# Mutating a nanobody against dynein light chain

The target is a dynein light chain from Opisthorchiidae.

Target sequence: MSEETQQRAVVKSAVMSEEMLNEAIYISADVVKKHKKQKKIAEEVKKAMDKKYGPTWHCVVGKDYGSFVTFDAKNLLFFYLDDQAILLFKRG

Starting nanobody, numbered sequentially like the target: DVQLVESGGGLVQAGGSLRLSCAASGFTFSSSNMYWGRQAPGKGREWVSGIRASGGSTAYASSVKGRFTISRDNAKNTLYLQMNNLKPEDTALYYCVKNPIPPGVLLENLLFNSYWGQGTQVTVSS

A model of the two together, with the target as the first chain:
Amino acid sequence: MSEETQQRAVVKSAVMSEEMLNEAIYISADVVKKHKKQKKIAEEVKKAMDKKYGPTWHCVVGKDYGSFVTFDAKNLLFFYLDDQAILLFKRG
Amino acid sequence: DVQLVESGGGLVQAGGSLRLSCAASGFTFSSSNMYWGRQAPGKGREWVSGIRASGGSTAYASSVKGRFTISRDNAKNTLYLQMNNLKPEDTALYYCVKNPIPPGVLLENLLFNSYWGQGTQVTVSS
């Protein structure tokens, strides 16, 4: 029997339009369902964001870490999807 | 058009209980995660509780955990919030909230890009 997959999202920091925020979380949730390795998750989320919103996005995925980055205005998101910390930002 | 109509608010003594209801229409209620939010006087809107579309999983703000219970009746398109052991700091306008994010993701601390009802006032006196 398949178990129903449930994901929980906790936003830690967002400098991003609310519409883009919804979409970024949706994209990330879809990628996390398909891939288990953190590097692959980061690659696929970055690629999807580049495709939808234009380059150049960067993505970091891990369990727990500090970060400080320069980002293009209104293009930063740091959130947890279950126990995965996802940093997503546009620069360049 | 999404419509969310809250009811059940009122004036209650500290330690008392209230049950809020939200009648929902204009969308497929059984396929949507639902939330309660609130806004206390002079403060911003606060995420209070969330429940999965199926009713199988719930989440609560730390300030209400153990005292509030979110539930839903998908046959009646109705969301509920049972509030027990009420405190003066629970005084707020309480909102039924729908977010367009797909139901596989439950939001746990922030309600953004959401549909909010008109609210129902809860006032807890000491």

All structures and binding effects here are predicted by computation rather than measured in a laboratory.

## Design 1: S31D, N99D, F112H

Problem: Categorise S31D, N99D and F112H together as affinity-enhancing, affinity-reducing or affinity-neutral.

Solution: Affinity-enhancing, by prediction, so this design becomes the parent. Position 31, in CDR1, makes no lasting contact before or after. In CDR3, D99 loses a hydrogen bond to target N22, and H112 gives up phenylalanine's packing against target helix residues E18, L21, N22 and I25. Binder L110 and N113 also lose packing.

In exchange, binder I101 reaches target L21, while binder P100 and P102 engage target N22. The loop may sit better against the helix, but no single mutation can be credited.

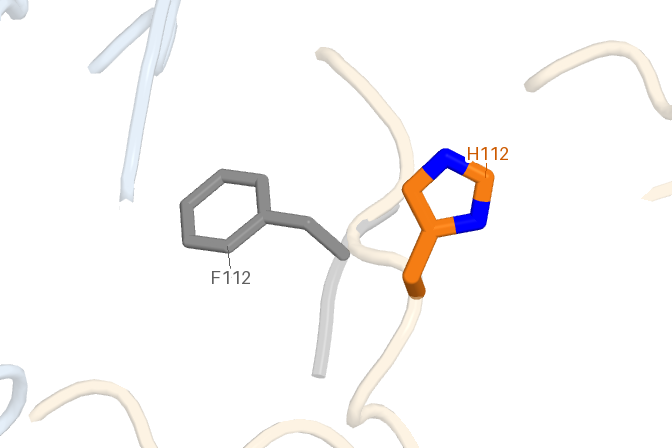
F112H with the old binder laid onto the new pose, the old side chain gray and the new orange; target residues, blue in these close-ups, are too distant to draw. Here and below, any dashes link polar atoms that lie close in one sampled model; the text follows the consensus of the predictions, so the two can differ.

## Design 2: P102R, N109W, Y115L

Problem: Rate P102R, N109W and Y115L as a modification of the parent.

Solution: Very harmful to predicted binding, and the parent stays. In the parent's CDR3, P102 rests on target N22, I25 and Y26, N109 hydrogen-bonds to the backbone of target V11, and Y115 only grazes target E18. The mutant cannot be placed reliably, perhaps because two compact contact residues become bulky.

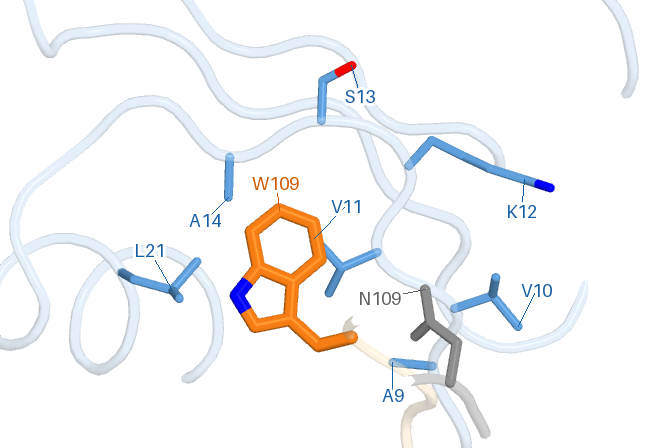
N109W laid onto the parent's pose, near target V10, V11 and A14.

## Design 3: V105I

Problem: What would you expect from V105I?

Solution: Expect much weaker binding; the mutation is dropped. Binder V105, in CDR3, nestles among target Q7, A9, I25 and L81. Isoleucine adds just one carbon, yet no dependable binding mode emerges, suggesting a pocket with little spare room.

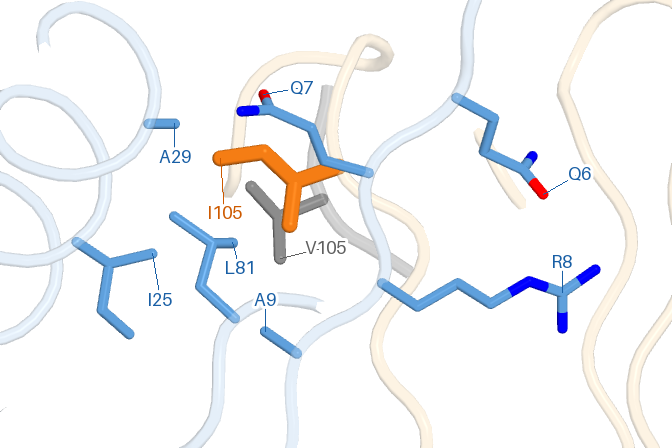
V105I among target Q7, A9, I25 and L81.

## Design 4: L107S

Problem: Does L107S tend to improve or spoil binding?

Solution: It is predicted to spoil it badly, so leucine stays. This CDR3 residue only brushes target A9 and V11, yet serine leaves the complex uncertain. Such light contacts do not explain the loss, though leucine may support the loop's shape.

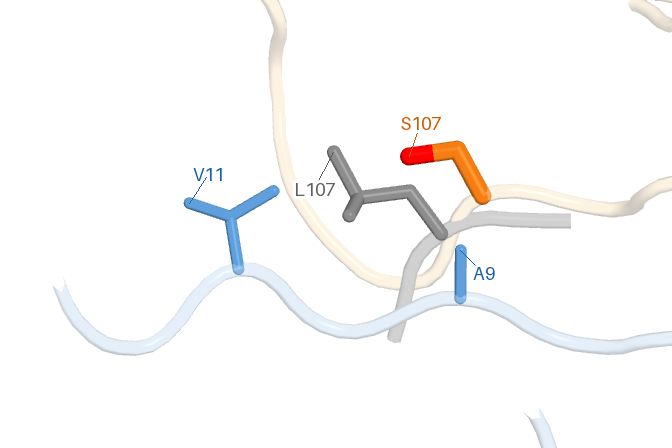
L107S beside target A9 and V11.

## Design 5: N33Q, E108R, Y115F

Problem: Do N33Q, E108R and Y115F make a better or a worse binder?

Solution: A much worse binder, by prediction, and it is discarded. Binder N33, in CDR1, has no persistent contact, and Y115 hardly any. Binder E108, in CDR3, forms a salt bridge with target R8 and pairs its backbone with target A9. The mutant has no trustworthy placement. Setting two positive charges face to face is a plausible cause, though not isolated here.

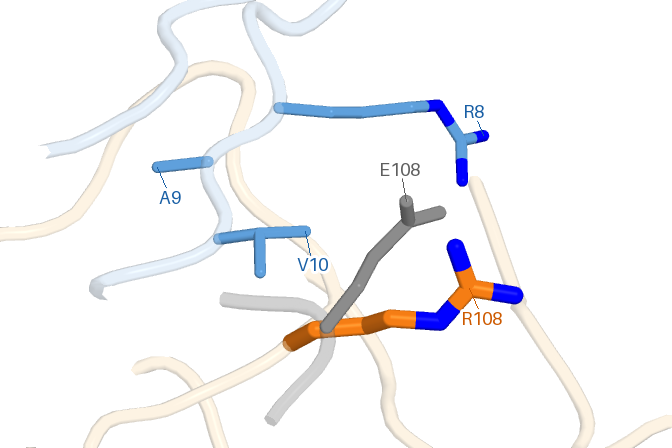
E108R laid onto the parent's pose, beside target R8, A9 and V10.

## Design 6: N109Y

Problem: How would you characterise the impact of N109Y on the bound state?

Solution: The modelled bound state is strongly destabilised, and the parent stands. Binder N109 lies against target V10 and hydrogen-bonds to the backbone of target V11. With tyrosine, no clear arrangement is found. A small amide probably suits this strand edge better than a large ring.

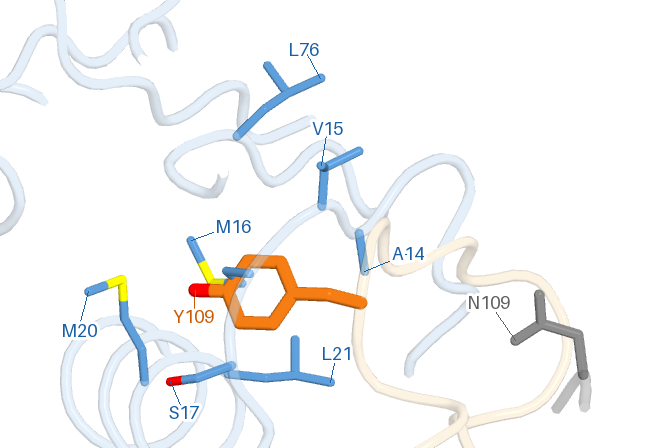
N109Y laid onto the parent's pose, near target A14, M16 and L21.

## Design 7: L111I

Problem: Is L111I affinity-enhancing, affinity-reducing or affinity-neutral?

Solution: Affinity-enhancing in the prediction, and it joins the parent. Both side chains pack against target V11 from CDR3. Binder N113 gains contact with target L21, while binder G104 loses a backbone hydrogen bond to target Q7. Isoleucine branches closer to the backbone, which may adjust the loop favorably while keeping the hydrophobic contact.

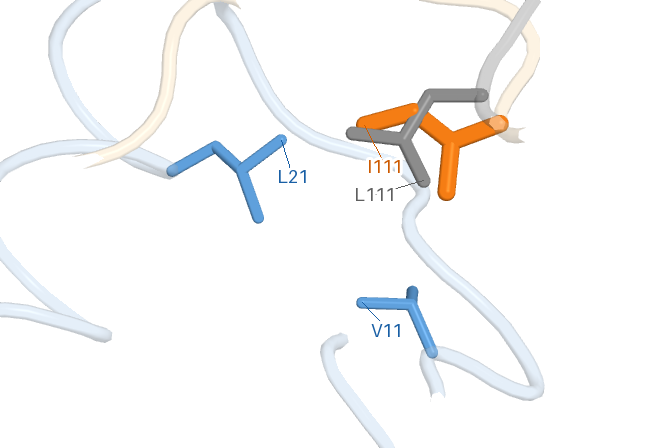
L111I beside target V11 and L21.

## Design 8: I101Q

Problem: Rate I101Q as a modification to binding.

Solution: Very harmful, the prediction says, and it is not kept. Binder I101, in CDR3, covers L21 and I25 on the target helix. Glutamine yields no convincing complex, probably because a polar amide is a poor partner for that hydrophobic patch.

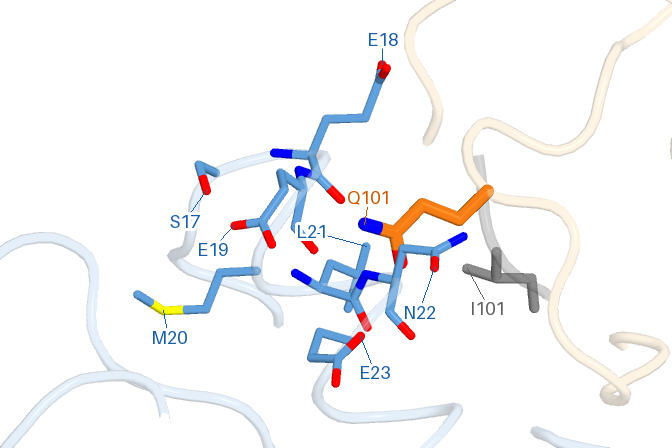
I101Q laid onto the parent's pose, near target E18, L21 and N22.

## Design 9: S57I, L106Y, L107I

Problem: What would you expect from S57I, L106Y and L107I?

Solution: Expect far weaker binding; none is retained. Binder S57, in CDR2, touches target Q6. In CDR3, L106 packs against target Q6 and R8 and pairs its backbone with target Q7 and A9, while L107 meets target A9. The mutant's position is unresolved. Reshaping three residues along this segment may disturb the backbone pairing.

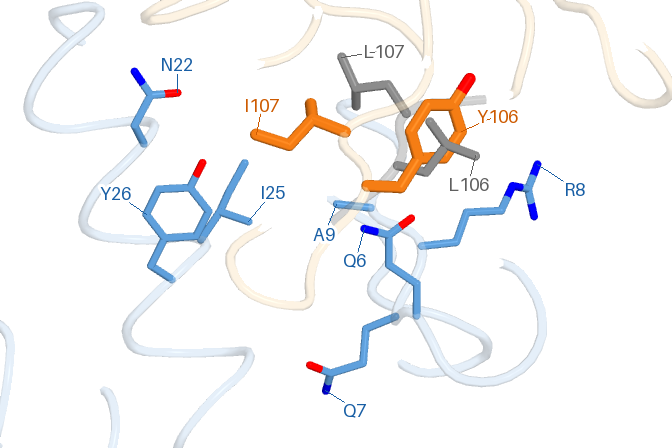
L106Y and L107I with target Q6, Q7, R8 and A9.

## Design 10: R52S, D99N, H112E

Problem: Do R52S, D99N and H112E tend to improve or spoil binding?

Solution: They are predicted to improve it, giving a new parent. In CDR2, serine trades arginine's hydrogen bond to target Q6 for a faint touch. Binder positions 99, now asparagine again, and 112 hold no steady contact before or after. Binder L107 gains packing on target V11, and binder Y115 loses packing on target E18. These shifts do not clearly explain the gain or single out a mutation.

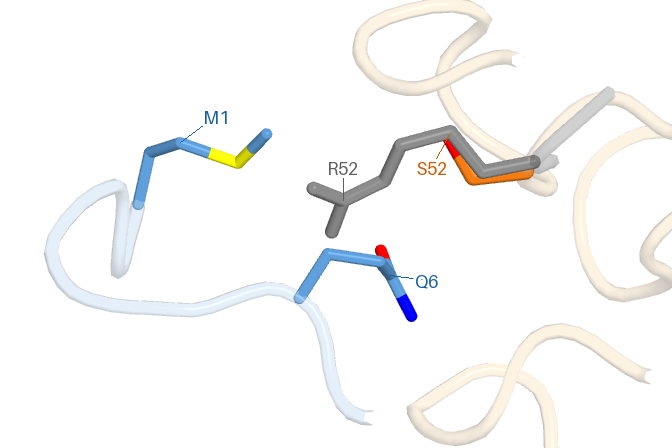
R52S near target M1 and Q6.

## Design 11: E108N

Problem: Does E108N make a better or a worse binder?

Solution: A far worse predicted binder, so glutamate stays. Binder N108 only skims target A9, V10 and V11, losing the salt bridge and packing with target R8 and the backbone bond to target A9. Binder L106 and L107 lose packing too. Glutamate's charge and reach appear to anchor this stretch of CDR3.

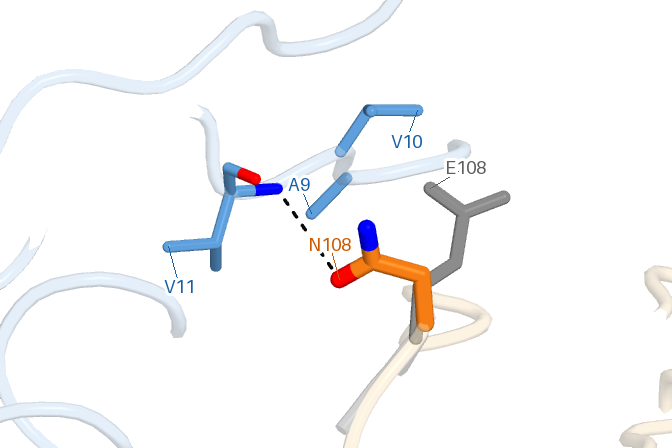
E108N with the old binder laid onto the new pose, beside target A9, V10 and V11.

## Design 12: T58E, P102M, E108W

Problem: How do T58E, P102M and E108W affect the bound state?

Solution: The computed bound state is destabilised, and the parent is kept. In CDR2, E58 loses threonine's backbone hydrogen bond to target R8. Binder M102 keeps contact with target Y26 and bonds to target N22 through its backbone, but leaves target I25. Binder W108 retains packing on target R8 and the backbone bond to target A9, without the salt bridge.

Binder P103 gains a bond to target Q6, while binder V105, L106 and L107 each shed a contact. Tryptophan may replace glutamate's packing, but it cannot supply the charge.

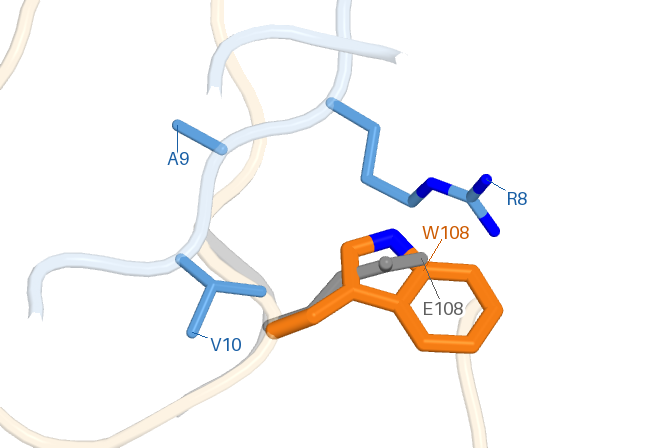
E108W beside target R8, A9 and V10.

## Design 13: L106I, E108A, N109D

Problem: Categorise the effect of L106I, E108A and N109D on affinity.

Solution: Strongly affinity-reducing, as modelled; the set is dropped. In the parent, these residues hydrogen-bond to the target backbone at Q7, A9 and V11. The mutant finds no settled orientation. Alanine cannot form the salt bridge with target R8, and aspartate lacks asparagine's side-chain hydrogen-bond donor, so either could contribute.

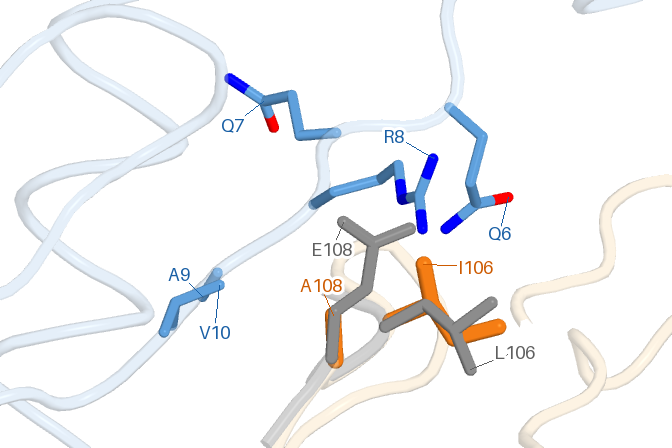
L106I and E108A along target Q6 to V10.

## Design 14: S52D, S54Y, V105A

Problem: Rate the combination S52D, S54Y and V105A.

Solution: Very harmful to expected binding, leaving the parent unchanged. In the parent's CDR2, S52 scarcely reaches target Q6 and S54 has no regular partner, whereas V105 occupies the pocket beside target I25 and L81. No reliable complex results. Alanine may underfill the pocket, though the CDR2 mutations could also matter.

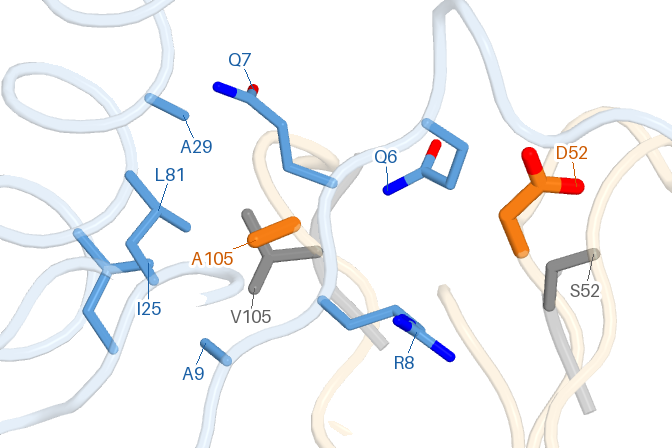
V105A and S52D with target Q6, A9, I25 and L81.

## Design 15: P100T, P102W, L106F

Problem: What would you expect from P100T, P102W and L106F?

Solution: Expect much weaker binding; all three are discarded. In CDR3, T100 hydrogen-bonds to target E18 and N22, where proline packed on the first and bonded to the second. Binder W102 keeps target Y26 but loses target N22 and I25, while binder F106 preserves leucine's contacts.

Around target Q6, binder S57 and G104 let go and P103 gains a bond; binder E108 adds packing on target V10. Many contacts survive, so removing two prolines may have cost the loop useful rigidity.

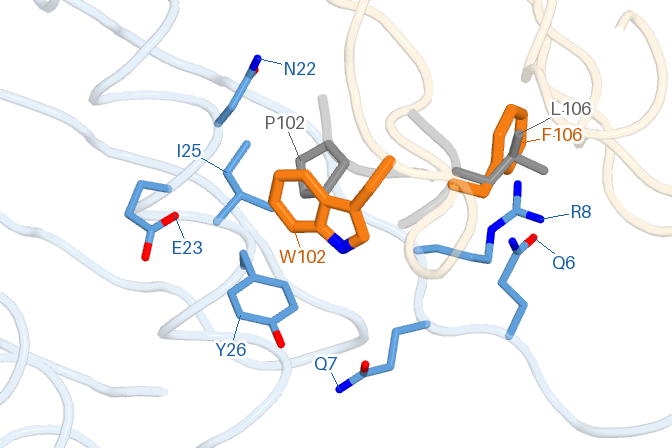
L106F and P102W with target Q6, R8, N22 and Y26.

## Design 16: S52A

Problem: Does S52A tend to improve or spoil binding?

Solution: It seems to do neither in the prediction, and the parent keeps serine. Both side chains make only glancing contact with target Q6, so the hydroxyl appears dispensable.

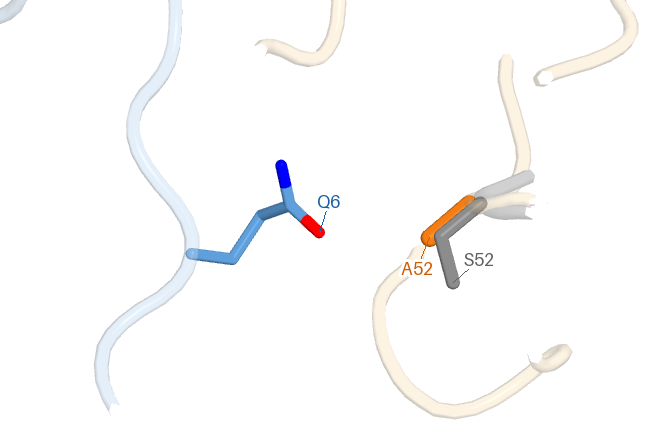
S52A near target Q6.

## Design 17: S54Q, V105N, I111G

Problem: Do S54Q, V105N and I111G make a better or a worse binder?

Solution: A much worse binder, computationally, and it is set aside. Binder S54 has no lasting contact, but V105 sits against target I25 and L81, and I111 against target V11. The mutant's placement is uncertain. Making one hydrophobic contact polar and removing another plausibly accounts for this.

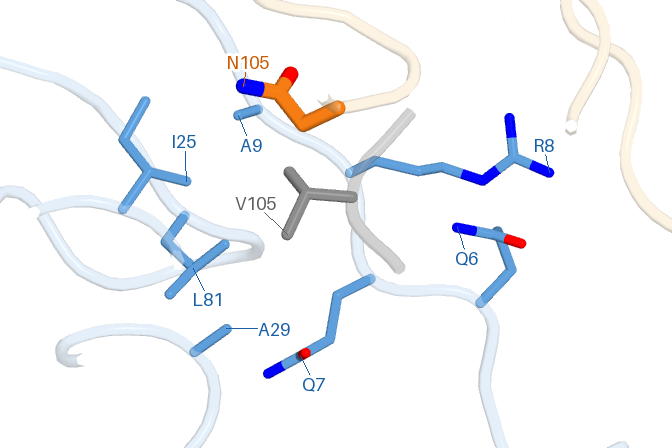
V105N laid onto the parent's pose, among target A9, I25 and L81.

## Design 18: P100A, P102R, L106T

Problem: How do P100A, P102R and L106T affect the bound state?

Solution: The predicted bound state is greatly destabilised, and none is carried forward. The parent's two prolines face the target helix between E18 and Y26, while its L106 lies along target Q6 to A9. The mutant cannot be positioned with confidence, possibly because both parts of the grip change at once.

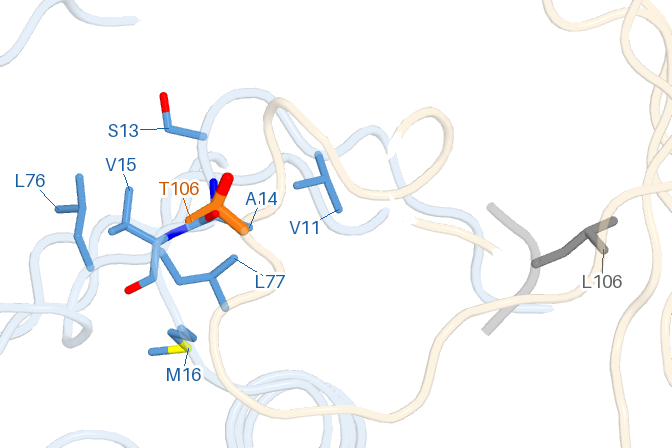
L106T laid onto the parent's pose, near target V11, A14 and M16.

## Design 19: S54T, G104A, N113G

Problem: Categorise the effect of S54T, G104A and N113G on affinity.

Solution: Affinity-reducing, by prediction, so the parent remains. Binder position 54 still has no steady partner. In CDR3, A104 keeps glycine's backbone bond to target Q6, but G113 gives up packing on target L21 and only grazes target E18. That lost packing may be responsible, as may altered loop flexibility.

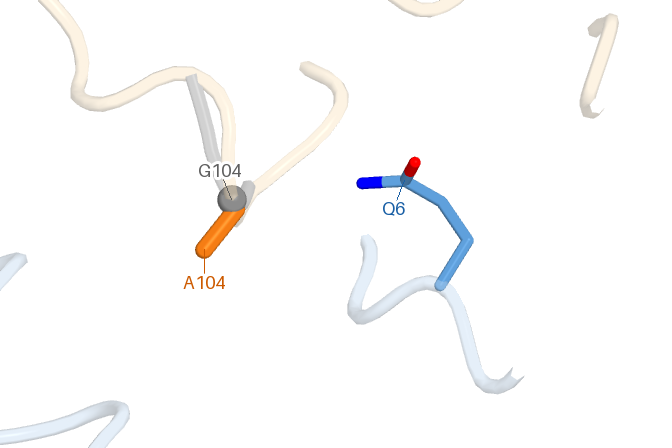
G104A beside target Q6.

## What this target wants from a binder

Design 10 is the best overall, with a confidently modelled interface and predicted binding far better than the start's. Its net mutations are S31D, R52S, L111I and F112E.

Final sequence: DVQLVESGGGLVQAGGSLRLSCAASGFTFSDSNMYWGRQAPGKGREWVSGISASGGSTAYASSVKGRFTISRDNAKNTLYLQMNNLKPEDTALYYCVKNPIPPGVLLENLIENSYWGQGTQVTVSS

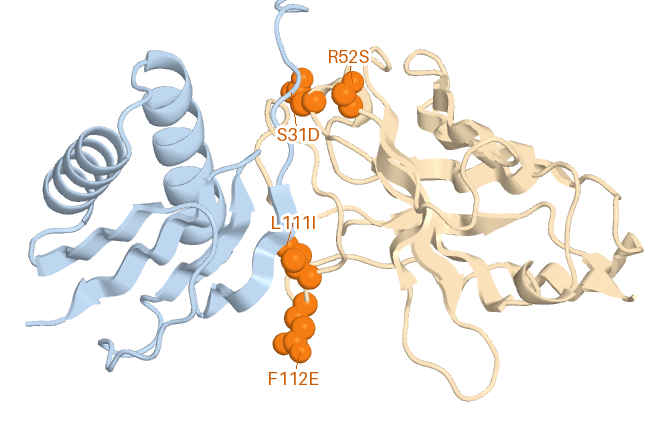
The final complex, with the target pale blue, the binder pale orange and side chains that differ from the start as orange spheres.

The predictions favor a CDR3 that grips two surfaces. Along target Q6 to V11, binder L106 and E108 pair with the backbone, E108 supplies a negative charge for target R8, and N109 offers a small amide to the backbone of target V11. Hydrophobic L107 and I111 cover that valine, and CDR2 adds contacts through S57 and T58.

Against the target helix, the predictions favor hydrophobic I101 on target L21 and I25, with valine at binder position 105 in the neighboring pocket. Binder P100, P102, L106 and N113 also look worth keeping, although they are changed only in combinations. Binder position 52 accepts serine or alanine, and position 112 need not be aromatic.

The predictions disfavor polar replacements at binder positions 101 and 107, extra bulk at 105 or 109, and loss of the negative charge at 108.